# Nanobody side chains at the surface of BolA

The target was the DNA-binding transcriptional regulator BolA from Escherichia coli: MMIRERIEEKLRAAFQPVFLEVVDESYRHNVPAGSESHFKVVLVSDRFTGERFLNRHRMIYSTLAEELSTTVHALALHTYTIKEWEGLQDTVFASPPCRGAGSIA

The starting binder was a 123-residue nanobody: EVQLLESGGGEVQPGGSLRLSCAASGFSFSYSIMSWYRQAPGKQREWVSTISSRGNTLYAESVKGRFTISRDNAKNTLYLQMSSLRAEDTAVYYCAKIDIYGPANSIPNANYWGQGTLVTVKP

Modelled complex:
Amino acid sequence: MMIRERIEEKLRAAFQPVFLEVVDESYRHNVPAGSESHFKVVLVSDRFTGERFLNRHRMIYSTLAEELSTTVHALALHTYTIKEWEGLQDTVFASPPCRGAGSIA
Amino acid sequence: EVQLLESGGGEVQPGGSLRLSCAASGFSFSYSIMSWYRQAPGKQREWVSTISSRGNTLYAESVKGRFTISRDNAKNTLYLQMSSLRAEDTAVYYCAKIDIYGPANSIPNANYWGQGTLVTVKP
Repeated sequence: MMIRERIEEKLRAAFQPVFLEVVDESYRHNVPAGSESHFKVVLVSDRFTGERFLNRHRMIYSTLAEELSTTVHALALHTYTIKEWEGLQDTVFASPPCRGAGSIA
Repeated sequence: EVQLLESGGGEVQPGGSLRLSCAASGFSFSYSIMSWYRQAPGKQREWVSTISSRGNTLYAESVKGRFTISRDNAKNTLYLQMSSLRAEDTAVYYCAKIDIYGPANSIPNANYWGQGTLVTVKP
């Protein structure tokens, strides 16, 4: 099983997310090909309700303790409650492309 | 695995209408921002329209008032209703899943694209 797939399985079990994306970004760092050492995680779950970002990090690091102790060097974490996720989308649409057609970011 | 399959393209006379569909699977469609893009021969792919998970919409100025984006979350399907079609609308139209947490640029970050469906507006 790929490390990415294991991370996905553990995060789904722990957080029951409505949206989860786990992306191997090792290629963006000075590491050998196939290293599986750097990941981006986007996780939308109401398990984060009432939790400050530092504690959300702790919750994820605890869930992935084994992987972080061996192969994974870094996690870029993007965590949201459902309400925060919807609000983020709303801010994209509230700041329309004054900067040009096609811009949403 | 993310899959996006566009359909509904074809030939149409100027002023005509077409409805494009995009069947989505392999991701949480109802919690994703979705977009349509198009690419005319010899040109760069350009943004057409975007719809949020909650149904808020944005349109490129060139299509505003003529095109309507919509979604059916129960069917995991994205739509583009095109009307008042013009020759300059001739292009391959692409469905895209949008990353709102990616690098900023003048085009939304799209990590996944469909294969496209051809729309030809006859001269």

The site combined BolA strand residues, including Val18, Phe19 and Glu21, with a helical surface from Trp85 to Phe93. Of the nanobody's three binding loops, CDR2 faced the helical surface, while CDR1 and CDR3 spanned both regions.

All structures and binding effects here were computed, and none was measured. Each step modified the best design so far, called the reference. Numbering is sequential along each chain and follows no antibody scheme.

## CDR3, CDR2 and the strand residue Glu21

Step 1. Introducing p.Tyr112Val into the binder left its predicted affinity about the same, and the starting design remained the reference. The CDR3 tyrosine had only grazed BolA Glu21, and valine found no stable partner. Although the binder shifted, the ring appeared to have contributed little.

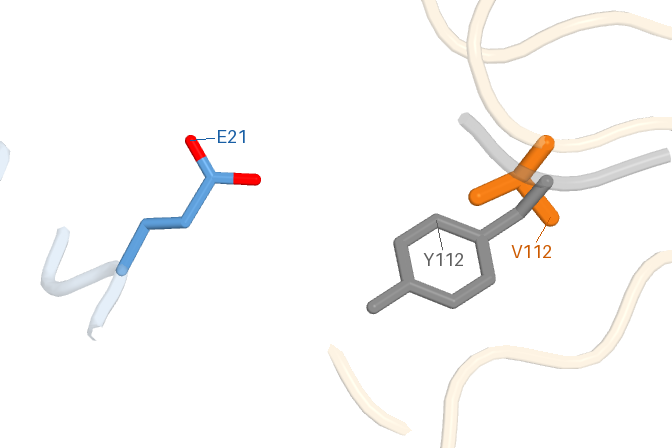
The p.Tyr112Val change near BolA Glu21, with the old side chain gray, the new one orange and target residues blue. Each close-up shows one of several predicted models, with close polar atoms joined by dashes; the text goes by what most predictions agree on, which may be fewer bonds.

Step 2. Swapping in p.Leu58Lys + p.Ile107Pro gave modelled binding much like that of the reference, and neither change was kept. In CDR2, Lys58 preserved leucine's packing against BolA Phe93 and added hydrogen bonds to the backbone of Phe93 and Ser95. In CDR3, Pro107 reached BolA Cys98, where isoleucine had lacked a partner. Binder Ser28 and Ser53 lost hydrogen bonds as the pose moved, perhaps cancelling these gains.

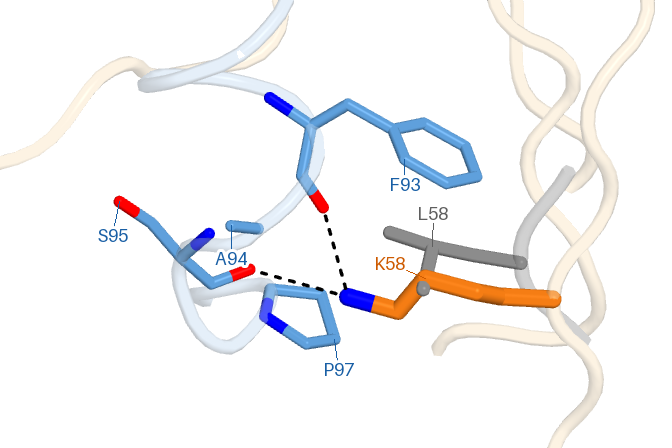
The p.Leu58Lys change beside BolA Phe93, Ala94, Ser95 and Pro97.

Step 3. Our model suggested that p.Pro108Ala enhanced recognition of the target, and this variant became the reference. The CDR3 proline had made no lasting contact, and alanine merely brushed BolA Ser103, so contacts did not explain the gain. Removing proline's backbone constraint may have let the loop settle differently.

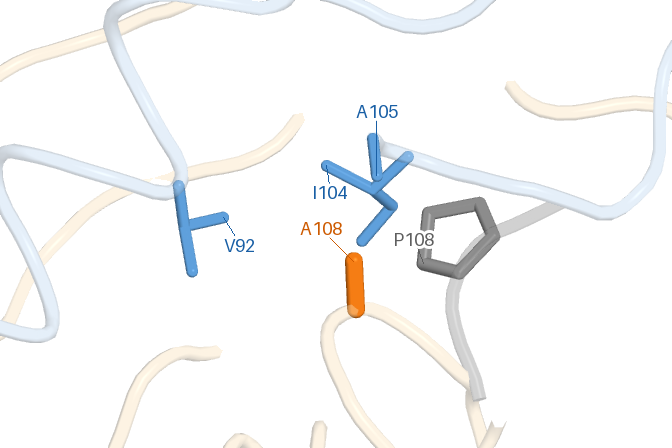
The p.Pro108Ala change with BolA Val92, Ile104 and Ala105, the old binder superimposed on the new pose.

Step 4. With p.Lys97Asn applied, binding was predicted to fall, so lysine stayed. This CDR3 residue had formed a salt bridge with BolA Glu21, whereas the shorter, neutral asparagine held no contact. A new bridge between binder Asp99 and BolA Lys40 in the shifted pose apparently could not replace a positive charge beside Glu21.

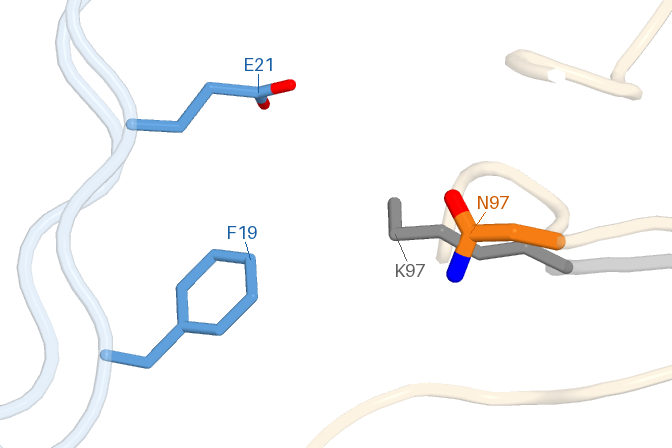
The p.Lys97Asn change near BolA Phe19 and Glu21.

## The helical face

Step 5. Introducing p.Ile51Leu decreased the computed affinity, and the change was dropped. Both isomers at this CDR2 position only skimmed BolA Phe93, so the effect was probably indirect. The binder moved, and its Ser28 and Tyr31 lost hydrogen bonds to BolA Val18 and Gln89, respectively.

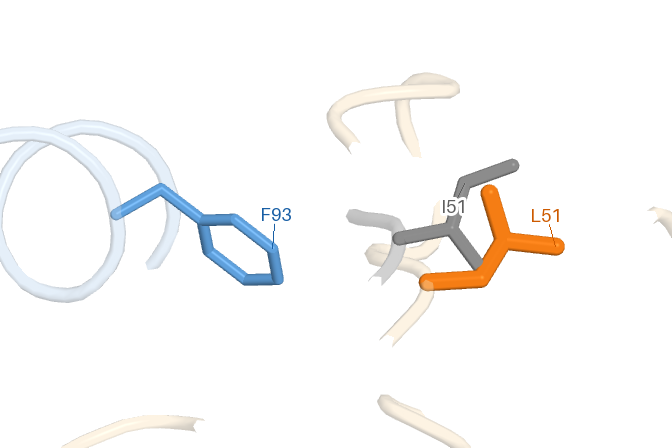
The p.Ile51Leu change near BolA Phe93.

Step 6. Swapping in p.Ile33Leu + p.Leu58Lys + p.Ile100Pro produced a far stronger predicted binder, and all three changes entered the reference. In CDR1, Leu33 added BolA Val92 to the existing contacts with Gln89 and Phe93. Binder Lys58 kept BolA Phe93 but gave up Pro96. In CDR3, Pro100 retained packing against BolA Trp85, Leu88 and Gln89 while releasing Val92, which formed a backbone-to-backbone hydrogen bond with binder Ala104. Proline may have braced the loop against the helix, but no single change could be credited.

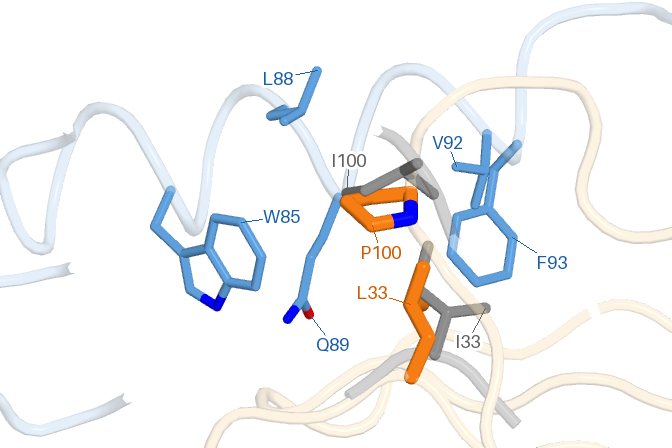
The p.Ile33Leu + p.Ile100Pro changes against BolA Trp85, Leu88, Gln89, Val92 and Phe93.

## CDR1 and the patch around Phe19

Step 7. Our model suggested that p.Tyr31Asn + p.Ser106Val greatly hindered recognition, and the reference stood. Binder Tyr31 had rested against BolA Val18, Phe19 and Trp85, with its backbone hydrogen-bonded to Trp85 and Gln89. Ser106 in CDR3 had had no regular partner. The variant could not be placed reliably, leaving its contacts unknown. Losing a ring that spanned strand and helix was a plausible cause, though that change was not tested alone.

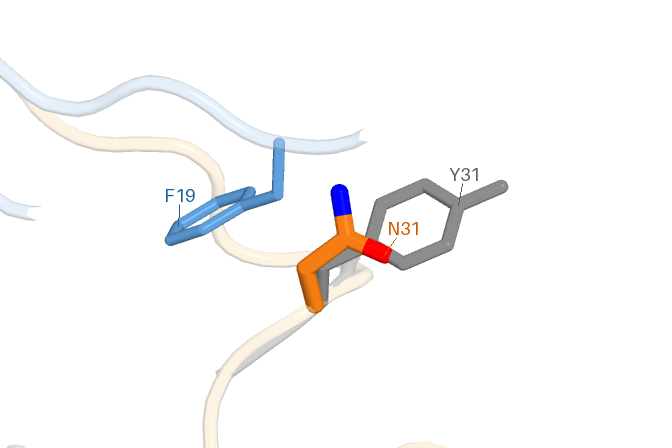
The p.Tyr31Asn change near BolA Phe19, the old binder superimposed on the new pose.

Step 8. With p.Ser28Ile + p.Lys58Phe + p.Ile107Leu applied, expected binding was sharply reduced, and the set was discarded. Binder Ile28 still touched BolA Phe19 but lacked the hydroxyl for serine's hydrogen bond to the Val18 backbone. Binder Phe58 covered BolA Asp90 and Ala94 as well as Phe93, while position 107 remained unengaged. In the altered pose, binder Tyr31 left BolA Trp85 and binder Leu33 left Val92 and Phe93, suggesting that the new packing came at the expense of central contacts.

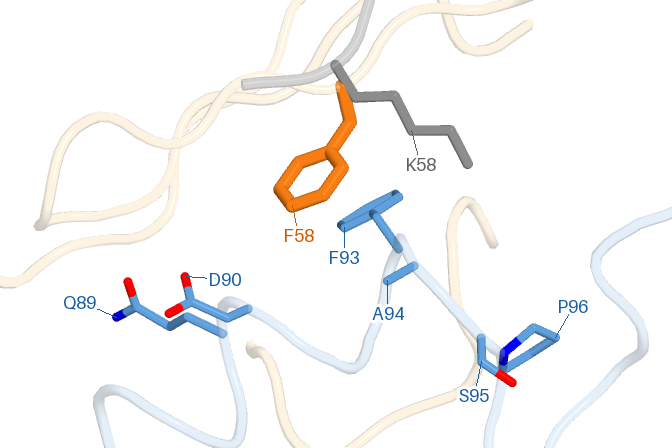
The p.Lys58Phe change among BolA Asp90, Phe93, Ala94 and their neighbours.

## CDR3 and CDR2 along the helix

Step 9. Introducing p.Pro103Ser + p.Ala104Phe into CDR3 lowered the predicted affinity, leaving the reference as it was. Pro103 had lightly touched BolA Val92 and Pro96, and serine made similarly faint contact with BolA Ala101. Binder Phe104 packed against Val92 and Pro96 but lost alanine's backbone hydrogen bond to Val92. Either the added bulk or a looser loop could have disturbed that pairing.

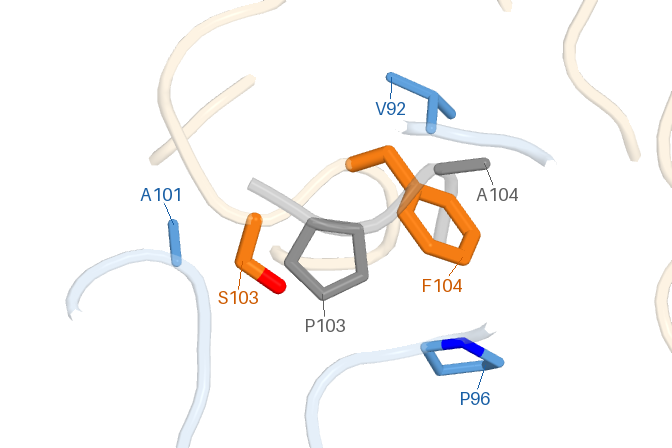
The p.Pro103Ser + p.Ala104Phe changes near BolA Val92, Pro96 and Ala101.

Step 10. Swapping in p.Ser53Arg + p.Arg54Lys made the binder much weaker in the model, and the pair was set aside. In CDR2, Arg53 traded serine's side-chain and backbone hydrogen bonds to BolA Gln89 for a salt bridge with Glu86. Binder Lys54 kept the bridge to BolA Asp90 but lost arginine's packing against Glu86. As the pose shifted, binder Tyr31 came away from BolA Phe19 and Trp85. Matching charges seemed insufficient to make up for a poorer fit.

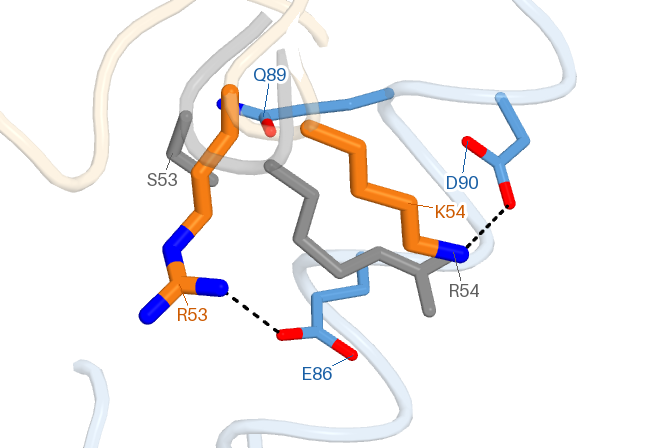
The p.Ser53Arg + p.Arg54Lys changes facing BolA Glu86, Gln89 and Asp90.

Step 11. Our model suggested that p.Pro100Tyr + p.Tyr112Lys hindered recognition, so neither was adopted. Binder Tyr100 lay against BolA Leu88 and Val92 and hydrogen-bonded to Thr91, abandoning proline's contacts with Trp85 and Gln89. Binder Lys112 lost tyrosine's marginal contact with BolA Glu21. The backbone bond from binder Ala104 to Val92 also disappeared, possibly because the larger ring displaced CDR3.

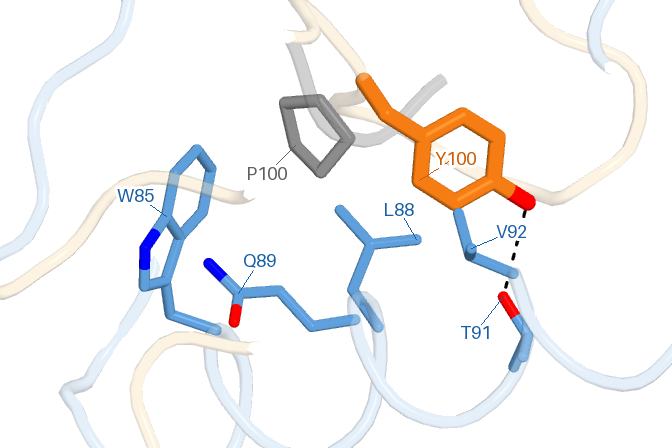
The p.Pro100Tyr change beside BolA Trp85, Leu88, Gln89, Thr91 and Val92.

Step 12. With p.Pro100Ala applied, computed binding dropped steeply, and proline was retained. Alanine touched BolA Gln89 and Val92 but no longer Trp85 or Leu88, and the repositioned binder lost the salt bridge from its Lys97 to BolA Glu21. This single change isolated the value of proline, which probably supplied both a compact nonpolar surface and a constrained backbone.

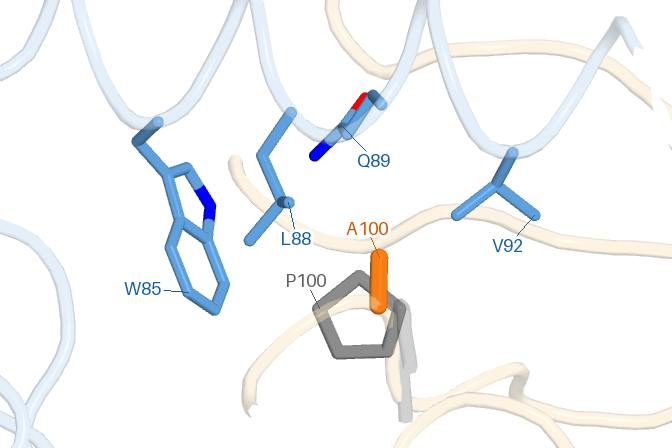
The p.Pro100Ala change beside BolA Trp85, Leu88, Gln89 and Val92.

## The strand from Val18 to Leu20

Step 13. Introducing p.Ser28Tyr + p.Ser106Asp slightly increased the predicted affinity, and both changes joined the reference. Binder Tyr28 exchanged serine's hydrogen bond to the BolA Val18 backbone for broader packing, extending from Phe19 to Val18 and Leu20. Neither residue at binder position 106 engaged the target consistently. An aromatic ring plausibly suited this nonpolar patch, although the two changes were not separated.

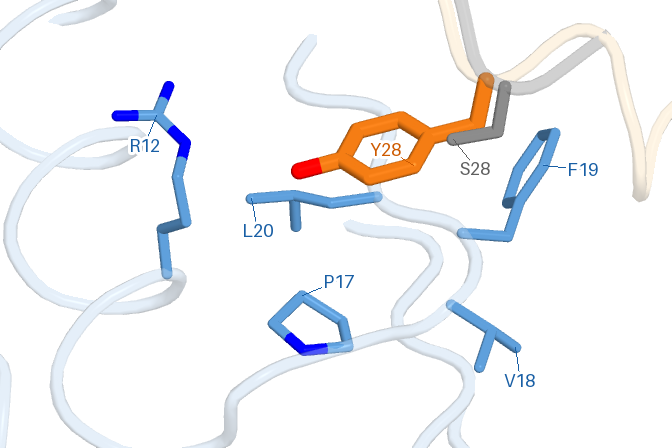
The p.Ser28Tyr change near BolA Arg12 and Pro17 through Leu20.

Step 14. Swapping in p.Tyr28Trp + p.Pro100Tyr yielded a far weaker predicted binder, which was not carried forward. Binder Tyr28 had covered BolA Val18 through Leu20, and binder Pro100 had met Trp85, Leu88 and Gln89. No trustworthy pose emerged to show what replaced those contacts. Tyr100 had also featured in the decline at step 11, but neither step tested it alone.

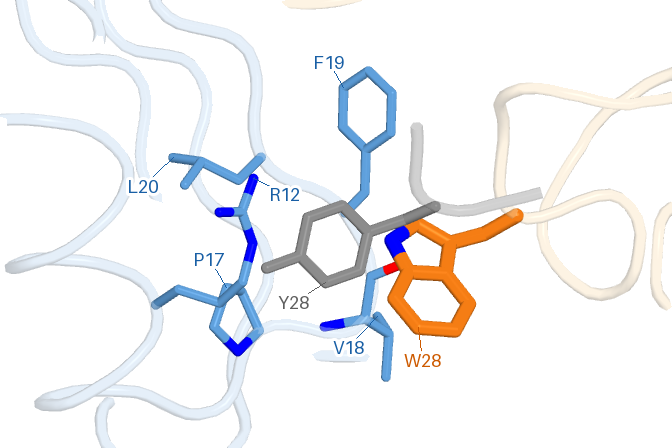
The p.Tyr28Trp change near BolA Arg12 and Pro17 through Leu20.

## CDR2 around Asp90 and Phe93

Step 15. Our model suggested that p.Thr50Val had little effect on recognition, and the reference kept threonine. These similarly shaped side chains both packed against BolA Phe93, so the hydroxyl seemed dispensable. New contacts elsewhere with BolA Ile104 and Ala105, alongside the loss of binder Leu33's contact with Phe93, brought no net benefit.

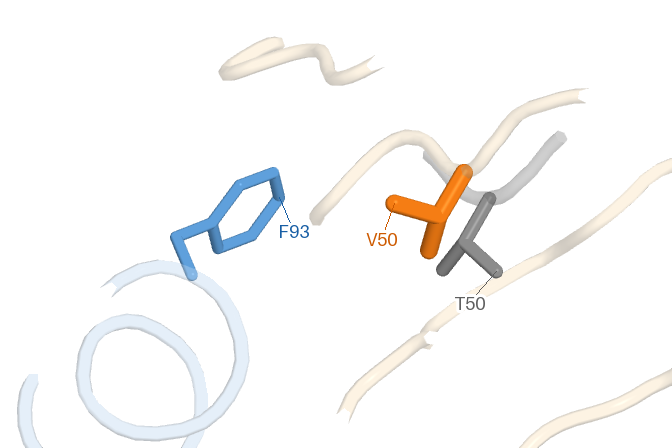
The p.Thr50Val change against BolA Phe93.

Step 16. With p.Ser32Phe + p.Arg54Phe + p.Asn56Pro applied, modelled binding was greatly reduced, and the reference held. In CDR1, Phe32 packed against BolA Phe19 and Trp85, where serine had only brushed Phe19 and Gln89. Binder Tyr28 and Tyr31 lost strand contacts, perhaps through crowding. Binder Phe54 and Pro56 still touched BolA Glu86 and Phe93, respectively, but neither could reproduce the former salt bridge or hydrogen bond to Asp90. Either disruption could have contributed.

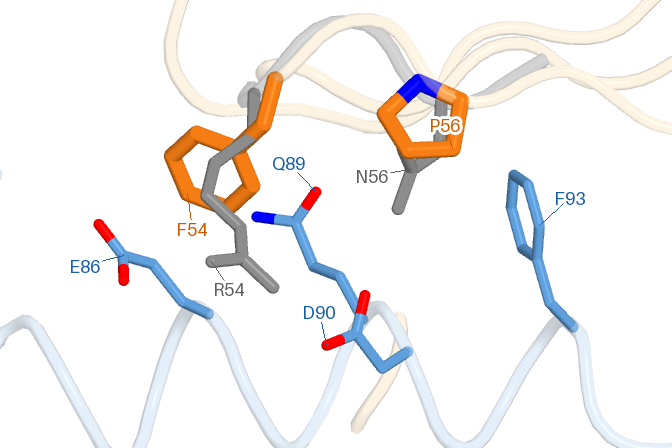
The p.Arg54Phe + p.Asn56Pro changes facing BolA Glu86, Gln89, Asp90 and Phe93.

## The interface as a whole

The best design was the reference from step 13: EVQLLESGGGEVQPGGSLRLSCAASGFYFSYSLMSWYRQAPGKQREWVSTISSRGNTKYAESVKGRFTISRDNAKNTLYLQMSSLRAEDTAVYYCAKIDPYGPANDIANANYWGQGTLVTVKP

It carried p.Ser28Tyr + p.Ile33Leu + p.Leu58Lys + p.Ile100Pro + p.Ser106Asp + p.Pro108Ala. Its predicted binding was far better than that of the start, with moderate confidence in the modelled interface.

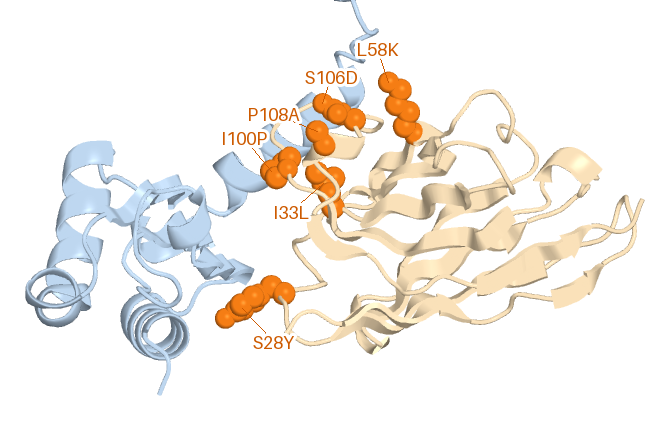
The final complex, with BolA pale blue, the binder pale orange and side chains that differ from the start as orange spheres.

On the BolA strands, the predictions favored binder tyrosines at 31 and, more tentatively, 28 over Val18 and Phe19, with a positive Lys97 opposite BolA Glu21. On the helix, they favored a compact, rigid Pro100 against BolA Trp85, Leu88 and Gln89. The preferred combination also placed aliphatic Leu33 over BolA Val92 and Phe93, and small Ala104 beside the Val92 backbone. In CDR2, it paired small, polar Ser53 with BolA Gln89, and the hydrogen-bond donors Arg54 and Asn56 with BolA Asp90. Away from the main contacts, isoleucine was preferred at binder position 51 and alanine at 108, while valine was tolerated at 50 and 112.

The predictions argued against shrinking binder Pro100 to alanine or removing the charge at 97. On the less direct evidence of combined changes, they also disfavored losing the ring at 31, adding bulk at 32, 53, 100 or 104, and putting nonpolar residues opposite BolA Asp90. Extra contacts with BolA's C-terminal tail did not make up for a disturbed fit on the strand and helix.